Engineer: The target is the bacterial tRNA threonylcarbamoyladenosine biosynthesis protein TsaE.

Target sequence: MHGVFSTNSEEDTARLAARFASALAPGAIVLLTGDLGAGKTVFVRGMAAGIGVDPDEVSSPTFTLIQEYRGRSTLFHVDLYRIEGGEVDDLGLEELTTAGGIAAIEWAEKLPRPLPGAISVTILDQGDDRRKIEIEKGPRVRPTPTGSSALPW

Starting minibinder: SRVERLFLRLKEEFQEELRMQGYHRAADGVRRVARYVAENPGIDPARMLRDASAKFREMAEMIPQRLKLMVNMLMRVLRKALAKRAEEMRRQ

The two are predicted to dock like this:
Amino acid sequence: MHGVFSTNSEEDTARLAARFASALAPGAIVLLTGDLGAGKTVFVRGMAAGIGVDPDEVSSPTFTLIQEYRGRSTLFHVDLYRIEGGEVDDLGLEELTTAGGIAAIEWAEKLPRPLPGAISVTILDQGDDRRKIEIEKGPRVRPTPTGSSALPW
Amino acid sequence: SRVERLFLRLKEEFQEELRMQGYHRAADGVRRVARYVAENPGIDPARMLRDASAKFREMAEMIPQRLKLMVNMLMRVLRKALAKRAEEMRRQ
């Protein structure tokens, strides 16, 4: 699934995210970009529902950096808000791709380099719970790379 | 080192999260490991890593599945920090 989508409510956004996640291959990395309050966590809750995780159990992992949820697939919910770009290489995030689950990364603009093969989801606020959601594959990374090291992924 | 500062920040945030969710024994364990690492710069880093690993595995049994991966990440960062400490000790 890729393209540009319009949603008119949080429920619409969550349903789109659920359809999106149900079609993801094992090892998929999803990079979430959007302003604060744009709906990144709503999208991740929808993704969780799409793989059989109770979406009400999913919260932002901002304090914890990463949380793991197990449904039909495993969802790794990562929030880089509190991480400096030069620190990302020390976290070992590349292990998520070999674990066979699905990674959803909020604040992905903190990544020091583009991730080949990652899926970018940009959420643009259109007011009144309306959103424009852009889903793209590969090297069209919306965040400008600002990191200090090279990640193999 | 940068890696040691990262370890300390991540453990402090995780310690606070564990306390807020009521996992007090696990939070105490995280605090004790960090104190052990900080207060014993002369202990063999390989021994220190083994001691810390045993404690982190014990703590992982006390917390929900959704938080266990954070323990693994802390261990990885600590391993890198201690490797840097060992290199510095050899130079001095």
């Amino acid at each position: 699934m890729h393209g540009v989508f319009s949603t008119n409510s949080e429920e619409d956004t969550a349903r789109l995210a659920a359809r999106f996640a149900s079609a993801l291959a094992p090892g998929a990395i999803v990079l979430l970009t959007g302003d604060l309050g744009a709906g990144k966590t709503v999208f991740v809750r929808g993704m969780a529902a799409g793989i059989g995780v109770d979406p009400d159990e999913v919260s932002s992992p901002t304090f914890t950096l990463i949380q793991e949820y197990r449904g039909r697939s495993t969802l790794f919910h990562v929030d880089l808000y509190r991480i400096e770009g030069g620190e990302v290489d020390d976290l070992g995030l590349e292990e998520l791709t070999t674990a066979g689950g699905i990674a959803a990364i909020e604040w992905a603009e903190k990544l020091p380099r583009p991730l080949p093969g990652a899926i970018s989801v940009t959420i643009l606020d259109q007011g009144d719970d309306r959103r424009k959601i852009e889903i793209e594959k590969g090297p069209r990374v919306r965040p400008t790379p600002t990191g200090s090291s090279a990640l193999p992924w | 080192s940068r890696v040691e500062r990262l370890f300390l920040r991540l453990k402090e945030e995780f310690q606070e999260e564990l306390r807020m969710q009521g996992y007090h024994r696990a939070a105490d364990g995280v605090r004790r490991v960090a104190r052990y690492v900080a207060e014993n710069p002369g202990i063999d880093p390989a021994r220190m890593l083994r001691d810390a690993s045993a404690k982190f595995r014990e703590m992982a049994e006390m917390i929900p599945q959704r938080l266990k991966l954070m323990v693994n990440m802390l261990m990885r960062v600590l391993r890198k920090a201690l490797a840097k400490r060992a290199e510095e000790m050899r130079r001095q």

Analyst: Every structure and binding effect here is computed rather than measured.

Engineer: What does L10->A do in the binder's helix 1?

Analyst: Predicted affinity decreases. L10 sits at the fringe of target L65, I83 and L91, and with alanine no reliable complex is predicted. Even light hydrophobic cover may matter here.

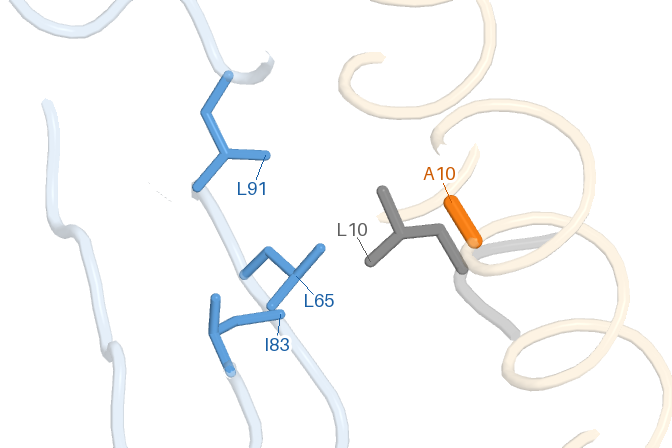
L10->A near target L65, I83 and L91, with the old side chain gray, the new one orange and target residues blue. Each close-up shows one of several predicted models, with close polar atoms joined by dashes; a bond that most other predictions lack is treated as absent in the text.

Engineer: And R9->G, next door?

Analyst: It ranks lower. R9 forms a salt bridge with target E87 and hydrogen-bonds to the backbone of target R82. Glycine has no side chain for either job and may loosen the helix; the variant's placement is uncertain.

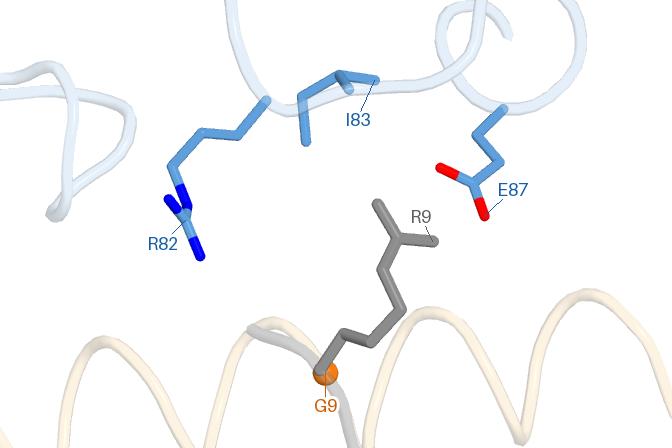
R9->G beside target R82, I83 and E87.

Engineer: What about E13->D, a turn along?

Analyst: Predicted affinity increases greatly, and this becomes the working design. Aspartate keeps glutamate's salt bridge and packing with target R82 and adds contact with target F63. Holding the same charge on a shorter side chain plausibly allows a closer fit against these loops.

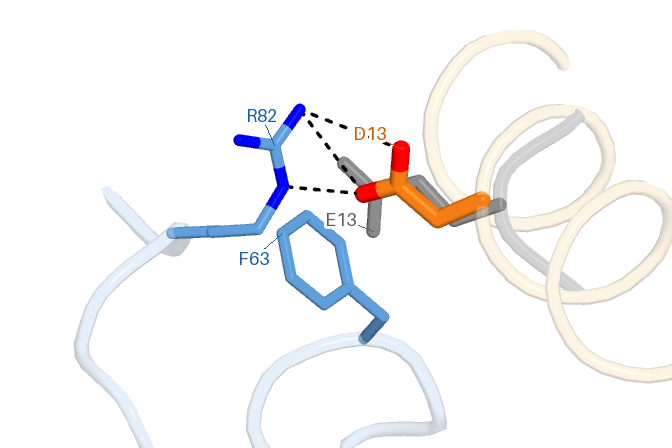
E13->D with target F63 and R82.

Engineer: How does the adjacent F14->V fare?

Analyst: It ranks far lower. F14 rests against target T64, whereas the valine variant has no dependable docking. A small, branched side chain probably cannot fill the ring's space.

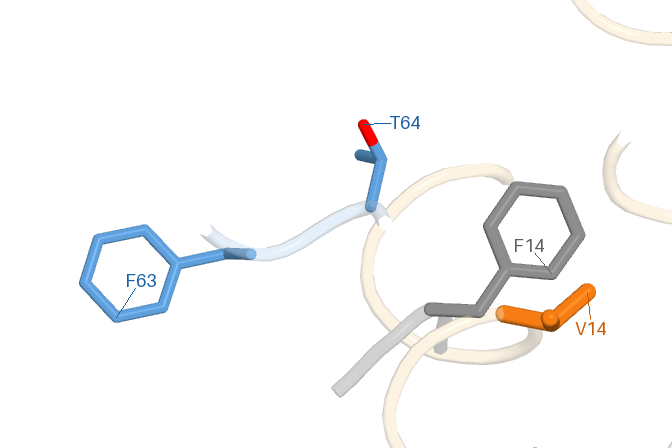
F14->V near target F63 and T64.

Engineer: Back at position 10, what does L10->V give?

Analyst: A large decrease in predicted affinity. In the working design L10 lies against target L65; with valine the binding mode is unresolved. Both alanine and valine are nonpolar but shorter, suggesting that leucine's reach matters.

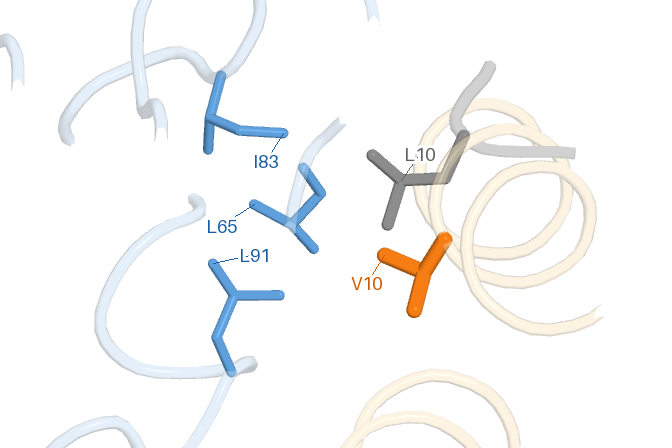
L10->V with target L65, I83 and L91.

Engineer: And I63->V, in a binder loop?

Analyst: It ranks higher and joins E13->D in the working design. Valine is one carbon smaller, but neither residue touches the target consistently, so the contacts don't explain the gain.

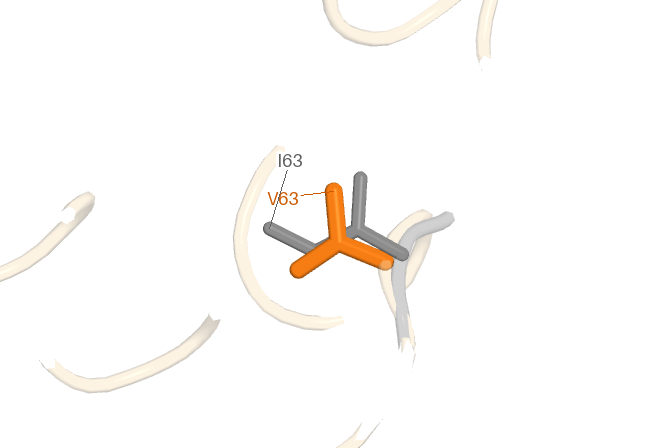
I63->V, with no target residue close enough to draw.

Engineer: In helix 4, what happens with M70->Q?

Analyst: Predicted affinity decreases sharply. M70 nestles against target T64, L65 and I66. Glutamine adds a hydrogen bond to the I66 backbone but loses L65, as does binder L10. The polar bond apparently cannot make up for that hydrophobic packing.

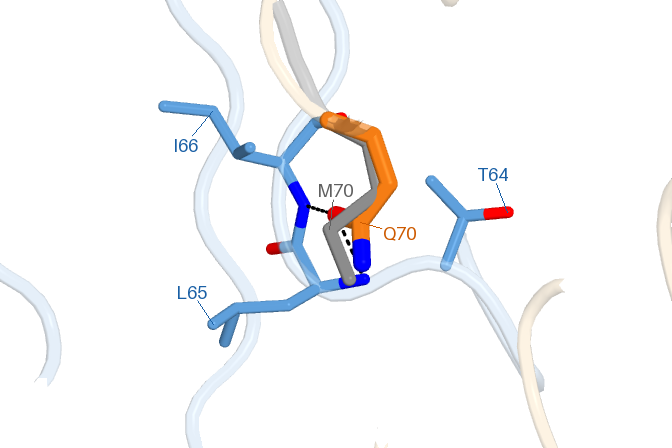
M70->Q against target T64, L65 and I66.

Engineer: How about Q65->Y, earlier in that helix?

Analyst: That variant ranks much lower. Q65 hydrogen-bonds to target E68 and leans on target R70. Tyrosine touches both, plus target Y69, but lacks the hydrogen bond, which seems worth more than broader contact.

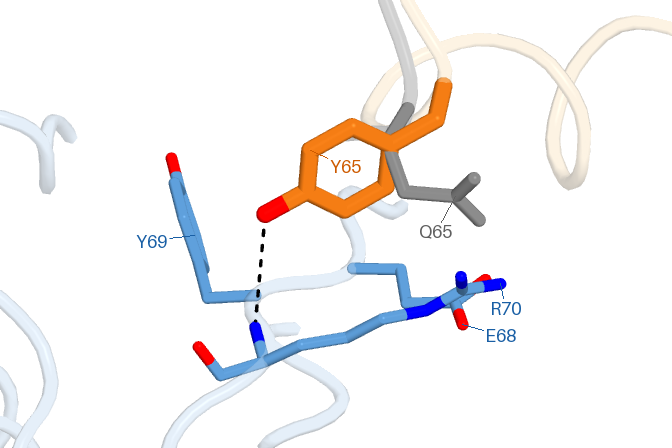
Q65->Y beside target E68, Y69 and R70.

Engineer: What does M73->L do, also in helix 4?

Analyst: The ranking is essentially unchanged, so methionine stays. M73 contacts target L65 and I66, while leucine keeps only L65. Packing also disappears between binder D13 and target R82, and binder R76 and target E95. These losses carry no evident cost here.

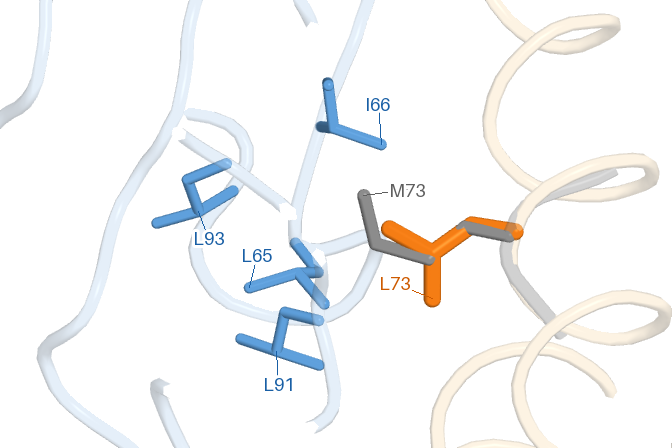
M73->L among target L65, I66, L91 and L93.

Engineer: And Q65->V?

Analyst: Predicted affinity decreases greatly, and no trustworthy pose emerges. Valine cannot supply glutamine's side-chain hydrogen bond to target E68. Together with tyrosine, this suggests that the position needs a well-placed donor.

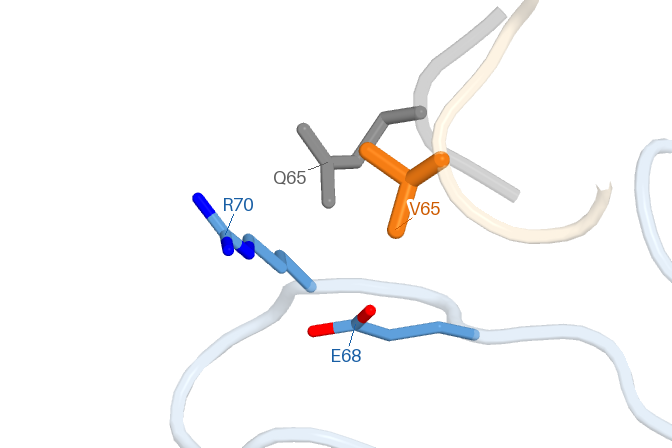
Q65->V laid onto the earlier design's pose, near target E68 and R70.

Engineer: A turn further along helix 4, what about L69->A?

Analyst: Predicted affinity increases, and the working design takes on this replacement. Alanine retains leucine's contacts with target I66 and F76, adding packing and a backbone hydrogen bond with target E68. Binder Q65 now packs against E68 too. Less bulk may let the helix settle against this strand, although binder D13 loses its packing with target F63 and R82, and binder F14 with target T64.

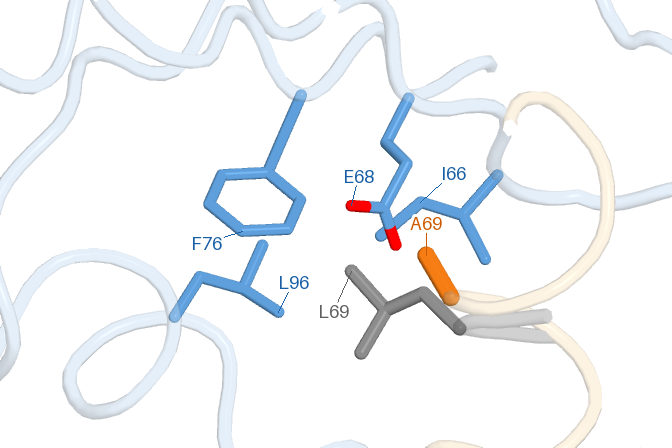
L69->A with target I66, E68, F76 and L96.

Engineer: Returning to helix 1, how does F14->S compare?

Analyst: It ranks far lower, with no clear docking. F14 now only grazes target T64, so direct contact explains little. Since valine is also costly, the ring may support the binder's own structure.

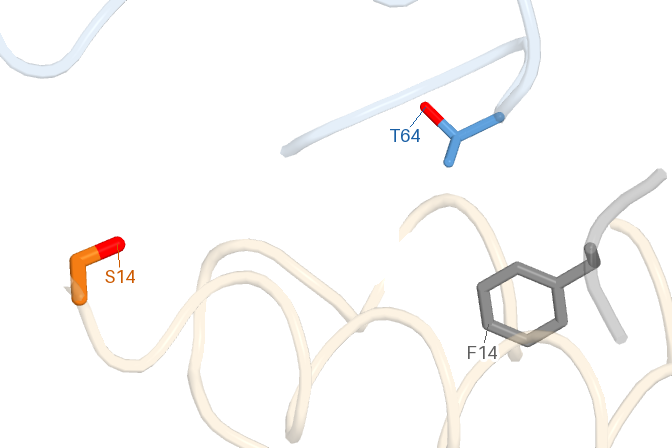
F14->S laid onto the earlier design's pose, near target T64.

Engineer: What follows from K80->M in helix 4?

Analyst: A steep decrease in predicted affinity. K80 hydrogen-bonds to the backbone of target D89 and lies along target D90. Methionine keeps only the D90 contact, and binder R66 and L67 lose their packing with target Y69 and Q67, respectively. This acidic patch probably prefers a positively charged donor.

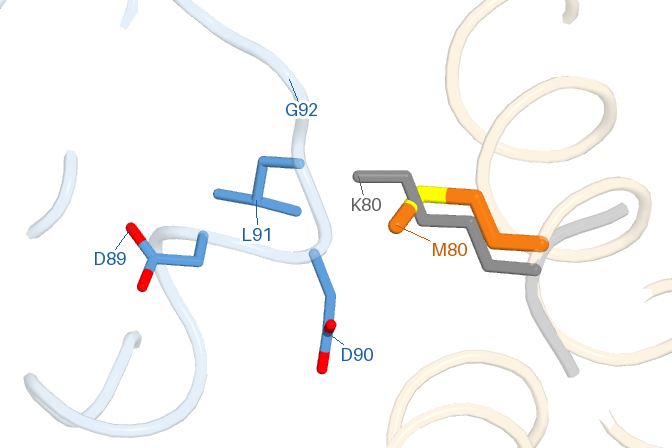
K80->M beside target D89, D90, L91 and G92.

Engineer: And M70->N?

Analyst: It ranks much lower. Asparagine hydrogen-bonds to the backbones of target T64 and I66 but gives up methionine's contact with target L65; binder L67 also loses target Q67. Both amides thus trade L65 for hydrogen bonds, pointing to a need for a long nonpolar side chain.

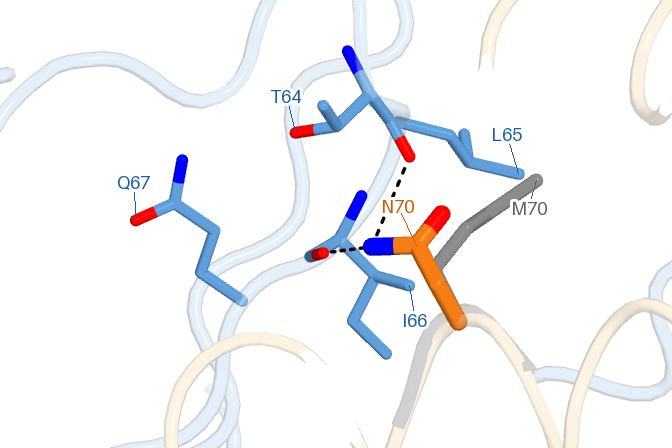
M70->N with target T64, L65, I66 and Q67.

Engineer: What about R2->G, at the start of helix 1?

Analyst: Predicted affinity holds about level, and arginine stays. R2 forms a salt bridge with target D90 and a hydrogen bond to the backbone of target G86, while glycine makes no lasting contact. Those bonds appear dispensable, perhaps because helix ends tend to be mobile.

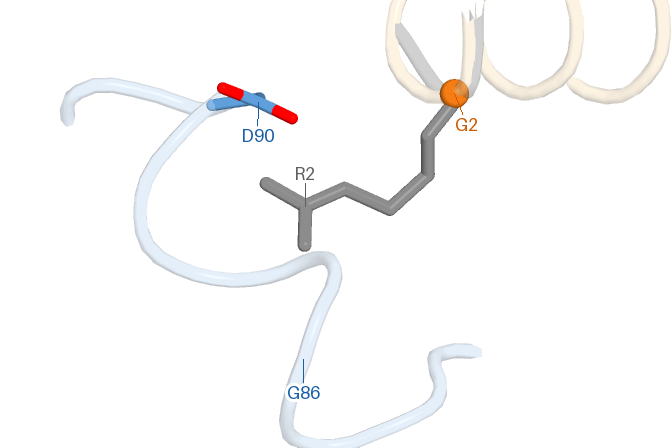
R2->G near target G86 and D90.

Engineer: How does M73->L fare now that A69 is present?

Analyst: This time it ranks lower. M73 now contacts target L91; leucine meets target L65 and I66 instead, while binder V77 picks up L91. Binder R76 loses its salt bridge to target E95, and binder R66 and L67 lose their packing with target Y69 and Q67. The cost of a replacement seems to depend on its neighbors.

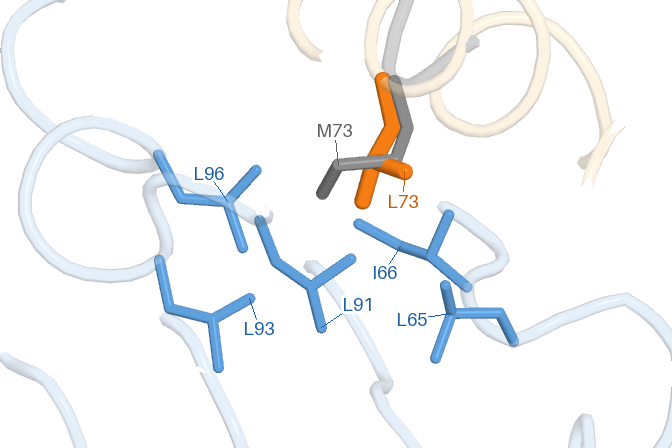
M73->L among target L65, I66, L91, L93 and L96.

Engineer: And R76->F, in the same helix?

Analyst: Predicted affinity decreases greatly. Phenylalanine cannot reproduce arginine's salt bridge with target E95, and the variant cannot be placed with confidence. Losing that charge pairing is a likely cause.

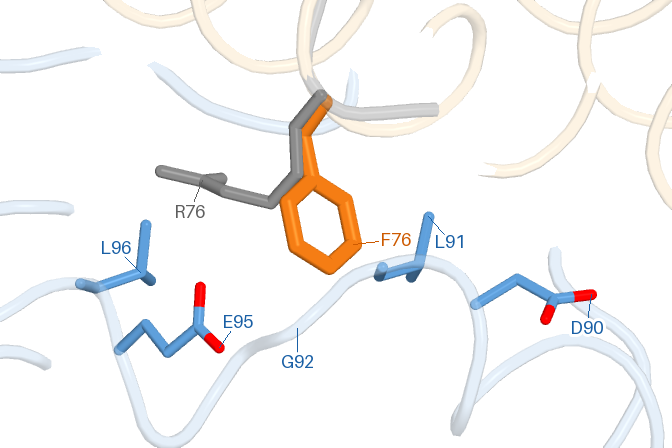
R76->F laid onto the earlier design's pose, near target D90, L91, G92, E95 and L96.

Engineer: Which design ranks highest overall?

Analyst: The one carrying E13->D + I63->V + L69->A. It ranks far higher than the start, with a confidently predicted interface.

Final sequence: SRVERLFLRLKEDFQEELRMQGYHRAADGVRRVARYVAENPGIDPARMLRDASAKFREMAEMVPQRLKAMVNMLMRVLRKALAKRAEEMRRQ

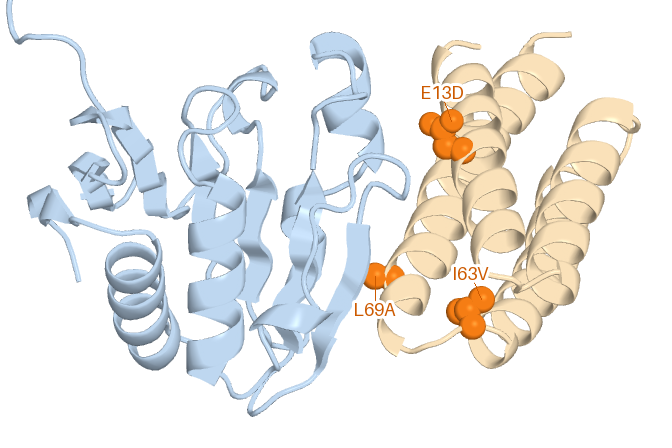
The final complex, with the target pale blue, the binder pale orange and side chains that differ from the start as orange spheres.

Engineer: So what does this target want from a binder?

Analyst: The predictions favor hydrophobic packing flanked by polar contacts, supplied by helices 1 and 4. Binder L10, M70 and M73 offer long nonpolar side chains to the region around target L65, I66 and L91. Positive R9, R76 and K80 meet target E87, E95 and the D89–D90 patch, while the short, acidic D13 pairs with target R82. At target E68, they favor a donor such as binder Q65, a backbone hydrogen bond from R66 and a small residue at 69. They also prefer phenylalanine at binder 14 and valine at 63, despite little or no target contact.

They disfavor shrinking binder 10 or 14, putting an amide at 70, giving up the hydrogen bond at 65, or removing the positive side chains at 9, 76 and 80.